User: The target is an HTH hxlR-type domain-containing protein from the Terrabacteria group, with this sequence: MADRHTRVTVNGTSSQEGDCEPDSNVCGLRDVLDRIGDTWSVLVIIQLRLHGRRRFGQLLRSVEGISQRMLTVTLRRLQRDGLISRTVLDTSPPQVEYALTGTGESLTVVLRQLVDWATDNRESIAAARRRWDRGADTPTHSL
The starting binder is a nanobody: QVQLQESGGGLVQAGGSLRLSCAASGNYSRILISGWYRQAPGKEREFVAAILLPGGNTYADSVKGRFTISRDNAKNTVYLQMNSLKPEDTAVYYCASWDGSYWGQGTQVTVSS

Predicted starting complex, target first:
């Protein structure tokens, strides 16, 4: 809770380029970019693309390193954006399954292309970072 | 342009083992997300296994504990080690990108009882 009041961790900087209005195309694009930039969201989407329908426990075991709390948050965000569906099965006891929606499925094609690009440019990006970091090792400045 | 080529299929007795290979050519540095699928006659194609990073390896429930996926980065090759094979594993095995956009030609695996 305290971190929501700090300048560096709160969403205060999210409105620096002019506030995103709820119904604008800019808000929709920003939301999608936030999901593809979130590693947990991408990994959950990939697991559902590969396996199809999965229960929470199956996802928790499949996405290496994710906590139960983070998986809960991730699934909620993906569901809110209409990228996954949550279905309560009529079983005894009731089972909950998650699956990609049609929108989520179509996003996987875009994600593969992004991963392809990142992989193809991995060494170029690493080299640029090393050049920058060698400059940052001097006592002259940051950036 | 990504090209995928499977090899290592064949005929094996139940309880036996096979090792499939998937070689990627061109600029296929994305081998880390490549997967294996299979299709038996008259059935839908189904997921078998995939290599993910940083997410690790993932397997279909029907093969978990019996199949192991691995990679050799130097050879740009992904392997599927299949142990304790059952007649139900008989299928054409395909190497594919995880999103299904690229597929190999397939290699036949036949497990006799």
Where do they meet?

Reply: All structures and binding effects here are computed, not measured. The site is mostly helical. Binder Trp98, in CDR3, lies against target Ile46, Arg49, Leu50, Thr108, Leu111 and Arg112, while binder Asp99, Ser101 and Tyr102 gather around that same Arg112. CDR1 meets target Val115, Asp116, Thr119 and Asp120. CDR2 and the framework cover target Gln47, Leu50, His51 and Arg54.

User: Take that nanobody as the baseline, to be replaced whenever a mutant beats it. How would you categorise R30K+S101N?

Reply: Affinity-reducing, by prediction. In the baseline, binder Arg30 forms a salt bridge with target Asp116, and binder Ser101 hydrogen-bonds to target Arg112. The mutant has no reliable pose, so the loss cannot be traced to either swap.

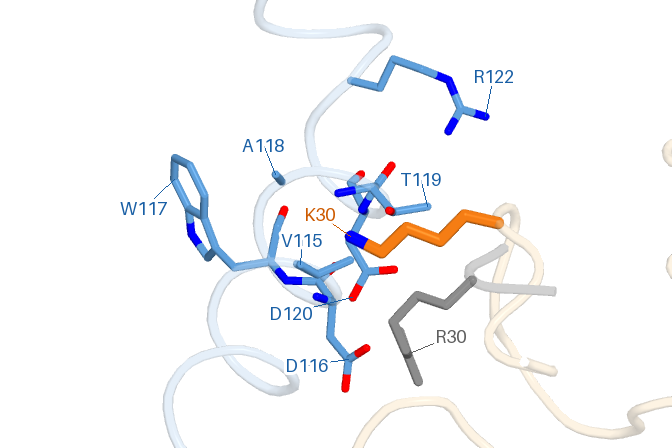
R30K overlaid on the baseline pose near target Asp116 and Thr119, with the old side chain gray, the new one orange and target residues blue. Dashes in these pictures mark polar contacts in a single prediction; the text goes by what most predictions agree on, which may be fewer bonds.

User: Is R30H+G56H+D99A predicted to improve on the baseline?

Reply: No, it is a step backward. Binder His30 rests on target Thr119, and binder His56 in CDR2 reaches target Leu43 and Glu64. However, the salt bridges from binder positions 30 and 99 to target Asp116 and Arg112 disappear, and binder Trp98 and Tyr102 lose contact with target Arg49 and Arg112, respectively. These losses probably outweigh the new packing.

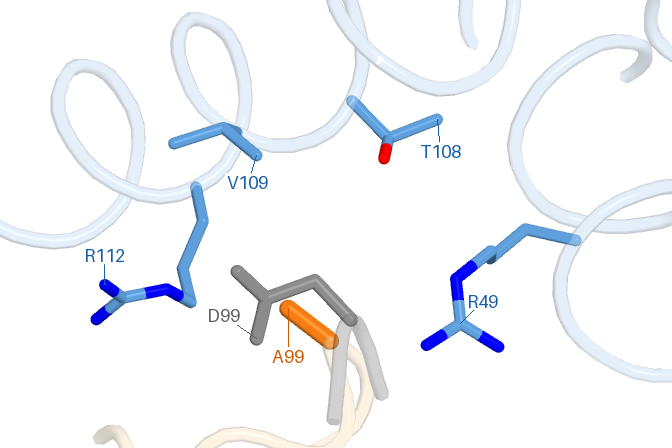
D99A beside target Arg49 and Arg112.

User: Is binding worse or better with R30D+L52Y?

Reply: Far worse, as modelled. Binder Asp30 puts a negative charge where arginine pairs with target Asp116, which may cause repulsion. In CDR2, tyrosine enlarges a leucine that only grazes target Ile46, Gln47 and Leu50. With no dependable pose, either swap could be responsible.

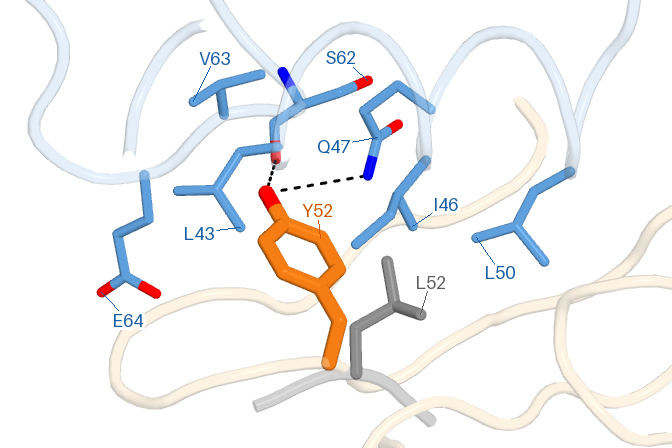
L52Y near target Ile46, Gln47 and Leu50.

User: Could R30D+N57T+W98Y give a tighter hold?

Reply: No, a much looser hold is predicted. Binder Asn57 in CDR2 has no steady contact to lose, so suspicion falls on reversing the charge facing target Asp116 and altering the ring against target Ile46 and Leu111. The new contacts are uncertain.

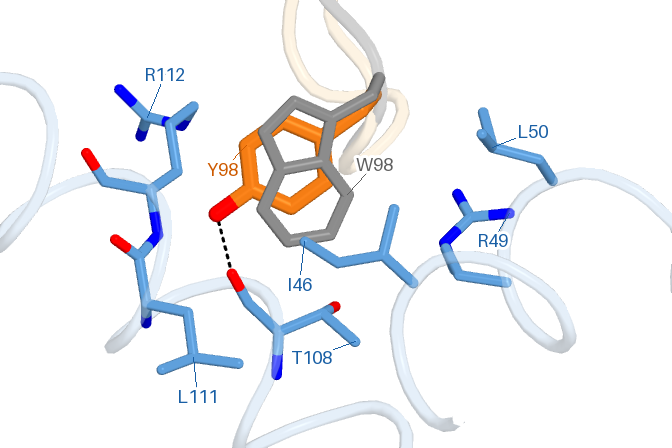
W98Y among target Ile46, Leu50, Leu111 and Arg112.

User: Briefly: S101D and binding?

Reply: It impairs predicted binding. Binder Ser101 hydrogen-bonds to target Arg112, whereas aspartate only brushes target Arg49, Val109 and Arg112. An acid near arginines looks attractive, but no salt bridge forms, suggesting that placement matters more here than charge.

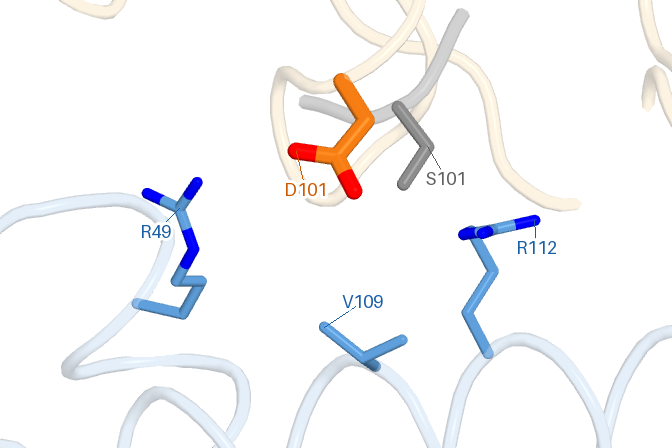
S101D near target Arg49, Val109 and Arg112.

User: Which category fits T58N+Y59D+D99Q?

Reply: Strongly affinity-reducing, as computed. In CDR2, binder Thr58 hydrogen-bonds to target Gln47 and His51, and binder Tyr59 skims that histidine. Replacing them may disturb those bonds, while glutamine at binder position 99 lacks the charge for a salt bridge to target Arg112. The mutant cannot be placed reliably, so these explanations are tentative.

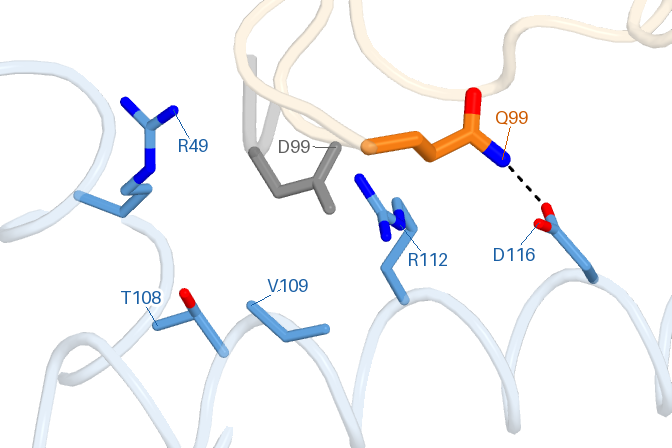
D99Q near target Arg49, Val109 and Arg112.

User: Is W98N expected to beat the baseline?

Reply: No, it is a large step backward. Binder Trp98 spans a patch that includes target Ile46, Leu50 and Leu111. Small, polar asparagine probably cannot cover these hydrophobic side chains, though no trustworthy pose emerges to show it.

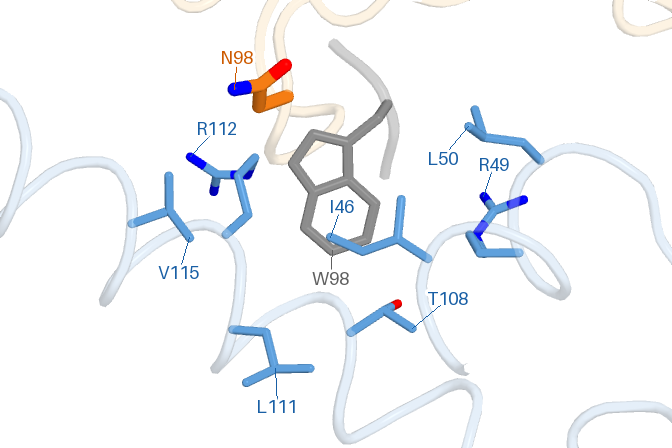
W98N overlaid on the baseline pose among target Ile46, Leu50 and Leu111.

User: Does G55I+T58L+Y102E make binding worse or better?

Reply: Much worse, in the prediction. Leucine cannot make the side-chain hydrogen bonds of binder Thr58, glutamate removes the ring resting on target Arg112, and isoleucine adds bulk to CDR2 near target Glu64. Any of these could contribute, and the mutant's arrangement is unresolved.

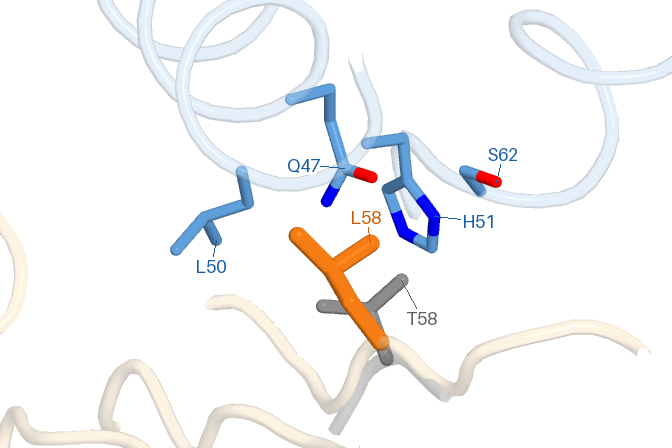
T58L overlaid on the baseline pose near target Gln47 and His51.

User: Could W98F tighten the binder's hold?

Reply: Yes, a tighter hold is predicted, and this mutant becomes the baseline. Binder Phe98 keeps tryptophan's contacts with target Ile46, Leu111 and Arg112, but drops those with target Arg49, Leu50 and Thr108. The smaller hydrophobic ring may settle more comfortably, although the contacts alone do not explain the gain.

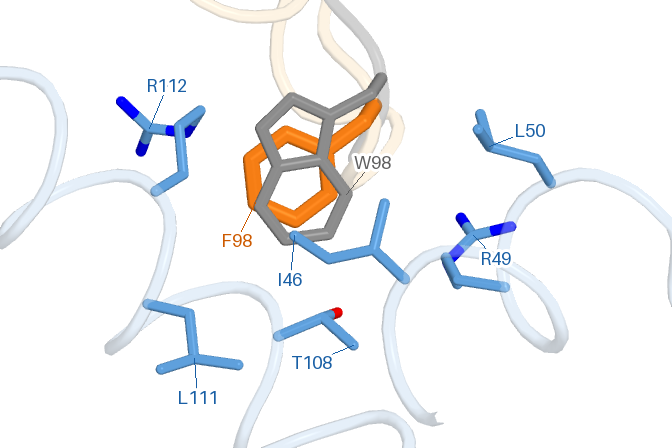
W98F among target Ile46, Leu111 and Arg112.

User: In short: Y28P+L52V and binding?

Reply: Essentially no predicted effect, so the baseline stays. Binder position 28 in CDR1 loses a faint contact with target Thr119, which binder Arg30 now leans on. Binder position 52 trades target Gln47 for Ile46. These changes may be minor or may cancel.

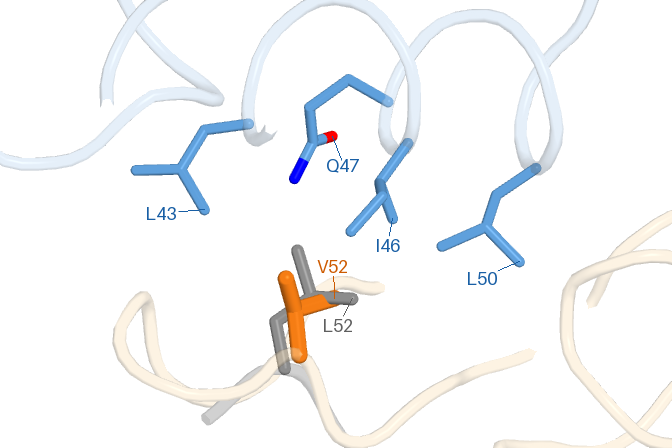
L52V beside target Ile46 and Gln47.

User: How would you categorise Y28K+G100R?

Reply: Affinity-enhancing, by prediction, and both swaps join the baseline. Binder Gly100 in CDR3 hardly reaches target Arg49, but arginine lies along it and hydrogen-bonds to the backbone of target Arg49 and Leu50. Those bonds plausibly outweigh having two positive charges close together. Binder Lys28 only grazes target Asp120, though its contribution cannot be separated.

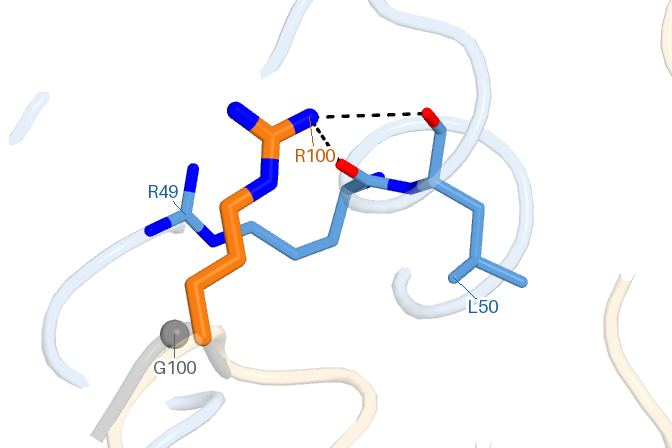
G100R beside target Arg49 and Leu50.

User: Is T58H a predicted improvement on that baseline?

Reply: No, a step backward. Binder His58 keeps a hydrogen bond to target Gln47, but loses threonine's packing there and its bond to target His51. Compact threonine seems better shaped to reach both partners.

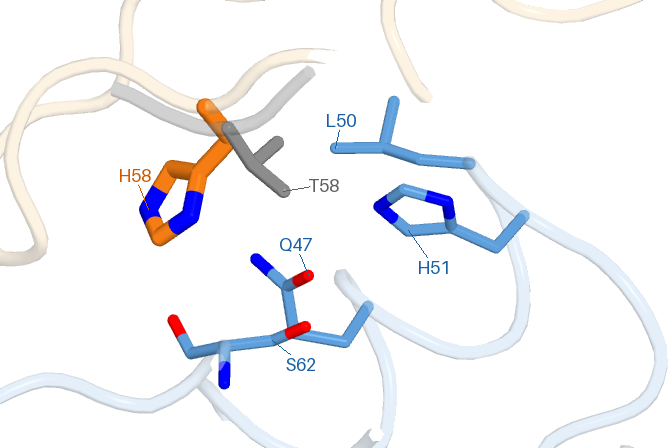
T58H beside target Gln47 and His51.

User: Is binding worse or better with I31R+S101E+Y102R?

Reply: Far worse, as computed. In CDR1, binder position 31 goes from brushing target Asp116 to resting on it and forming a salt bridge with target Asp120. Yet binder Glu101 only skims target Arg112, as serine does in this baseline, and binder Arg102 loses tyrosine's contact with that residue, perhaps through repulsion. A new salt bridge need not mean a better design.

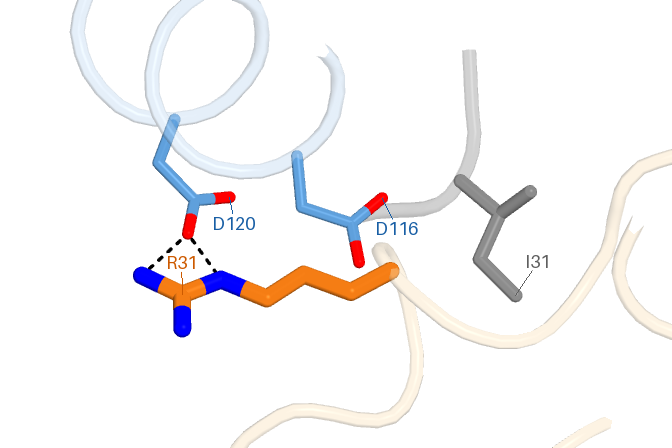
I31R beside target Asp116 and Asp120.

User: Could I33L+A50P+D99N grip the target more tightly?

Reply: No, the modelled grip is much looser. In the baseline, binder Ile33 meets target Ile46 and Val115, binder Ala50 meets target Leu50, and binder Asp99 pairs with target Arg112. The swaps reshape a CDR1 contact, may strain the CDR2 backbone and remove the pairing charge. Without a credible pose, the cause stays open.

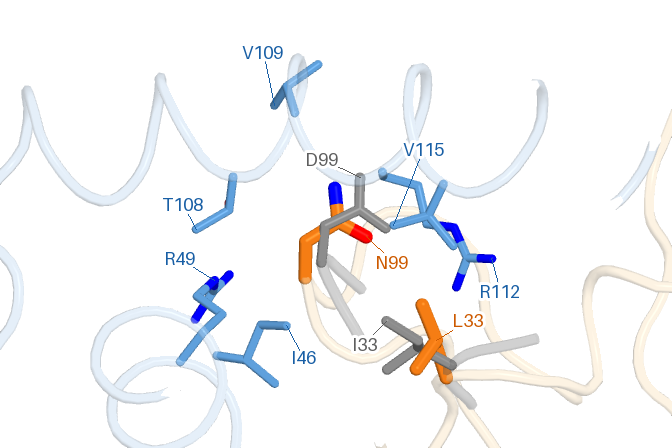
D99N and I33L with target Ile46, Arg49, Arg112 and Val115.

User: Briefly: L32G+G56S+Y102I and binding?

Reply: It improves predicted binding, and all three swaps enter the baseline. Binder position 32 in CDR1 exchanges packing against target Val115 and Thr119 for a backbone hydrogen bond to target Asp116, possibly helped by glycine's flexibility. Binder Ser56 still only grazes target Glu64, and binder Ile102 keeps the contact with target Arg112. Binder Phe98 also gains target Leu50, and binder Ser101 regains its bond to target Arg112. No single swap can take the credit.

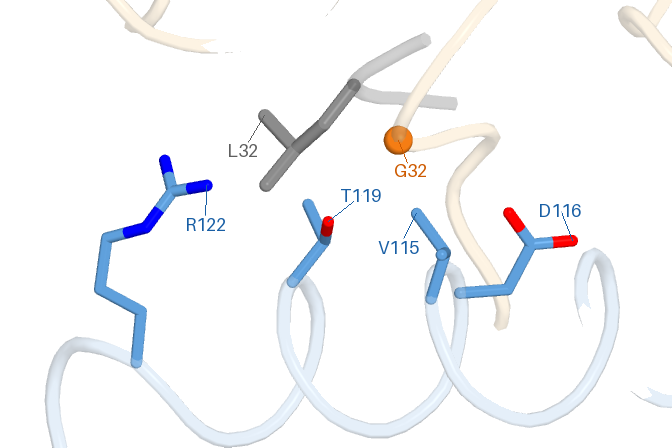
L32G near target Val115, Asp116 and Thr119.

User: Which category fits I33R+T58I?

Reply: Strongly affinity-reducing, as modelled. Arginine brings charge to where binder Ile33 meets hydrophobic target Val115, and binder Ile58 lacks threonine's hydroxyl for bonding to target Gln47 and His51. Both are plausible mismatches, but the pose is too uncertain to confirm them.

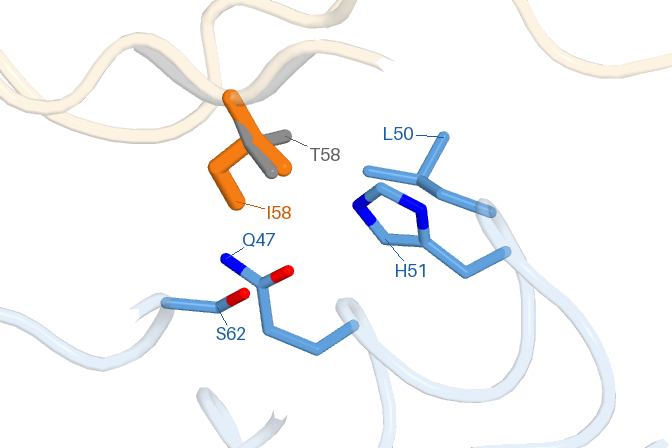
T58I overlaid on the baseline pose near target Gln47 and His51.

User: Is K28I+R30D+G32A expected to improve on the baseline?

Reply: No, it falls behind. Here binder Arg30 rests on target Thr119 and makes a backbone hydrogen bond with target Asp120, while aspartate scarcely reaches either. Binder Ala32 touches target Val115 and Thr119 but loses glycine's bond to target Asp116, and binder Ile28 loses a faint contact with target Asp120. CDR1 probably suits this acidic stretch less well with less positive charge and without those bonds.

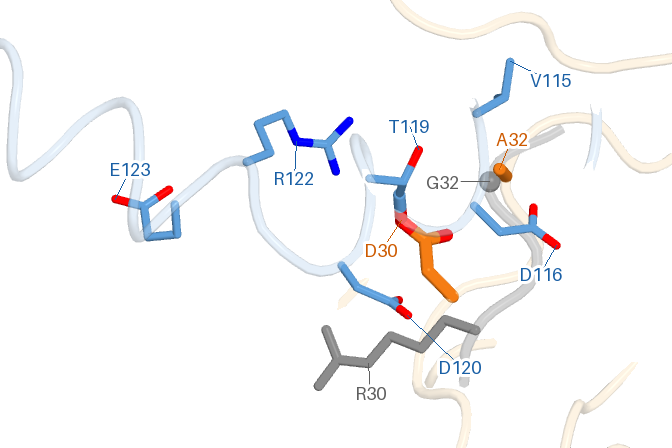
R30D and G32A near target Val115, Asp116, Thr119 and Asp120.

User: Is binding worse or better with F98Y?

Reply: Worse, by prediction. Binder Tyr98 adds hydrogen bonds to the backbone of target Thr108 and Arg112 but loses phenylalanine's contact with target Leu111. Burying a hydroxyl in this hydrophobic patch may cost more than the bonds return.

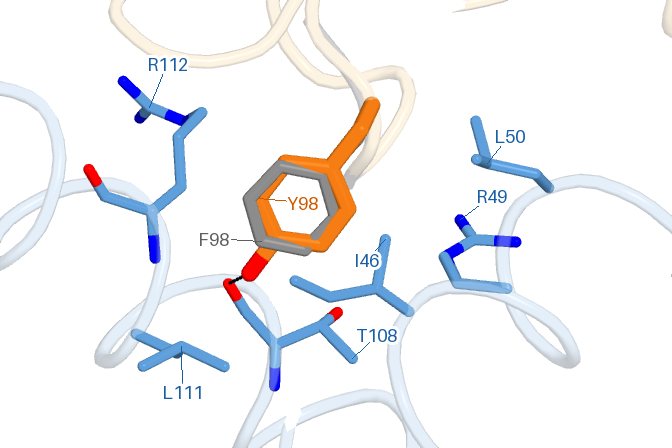
F98Y among target Thr108, Leu111 and Arg112.

User: Which design is best overall?

Reply: The one carrying Y28K+L32G+G56S+W98F+G100R+Y102I, which has a confidently modelled interface and is predicted to bind far better than the start. Its sequence is: QVQLQESGGGLVQAGGSLRLSCAASGNKSRIGISGWYRQAPGKEREFVAAILLPGSNTYADSVKGRFTISRDNAKNTVYLQMNSLKPEDTAVYYCASFDRSIWGQGTQVTVSS

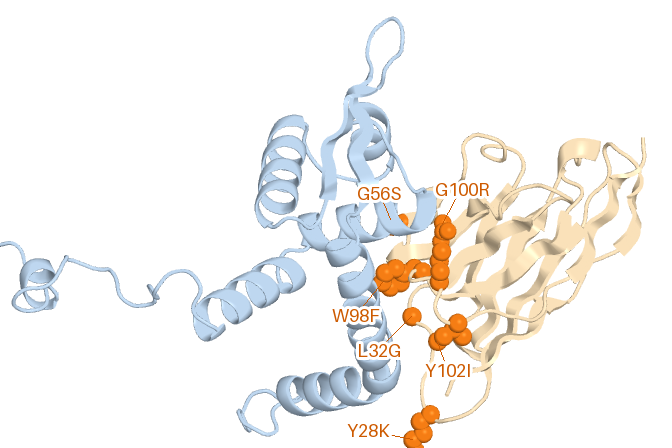
The whole final complex, with the target pale blue, the binder pale orange and side chains that differ from the start as orange spheres.

User: What does this target want from a binder?

Reply: The predictions favor a hydrophobic aromatic ring at binder position 98, against target Ile46, Leu50 and Leu111, with phenylalanine ahead of tryptophan and tyrosine. They also favor small hydroxyl side chains: binder Thr58 for target Gln47 and His51, and binder Ser101 for target Arg112. Single swaps support these preferences.

Combined swaps give less certain support for binder Asp99 pairing with target Arg112, binder Ile102 lying against that arginine, and binder Arg100 reaching the backbone of target Arg49 and Leu50. Along the target helix from Val115 to Asp120, the favored CDR1 has Arg30, a flexible Gly32 and a hydrophobic Ile33. Binder Phe47 on target Leu50 and His51, and binder Asp61 paired with target Arg54, also contribute contacts but are never varied.

The predictions argue against polar groups at binder position 98, acids at 30 or 101, larger residues at 58, charges at 102 and loss of the charge at 99. An added hydrogen bond or salt bridge is not reliably favored when established contacts are lost along with it.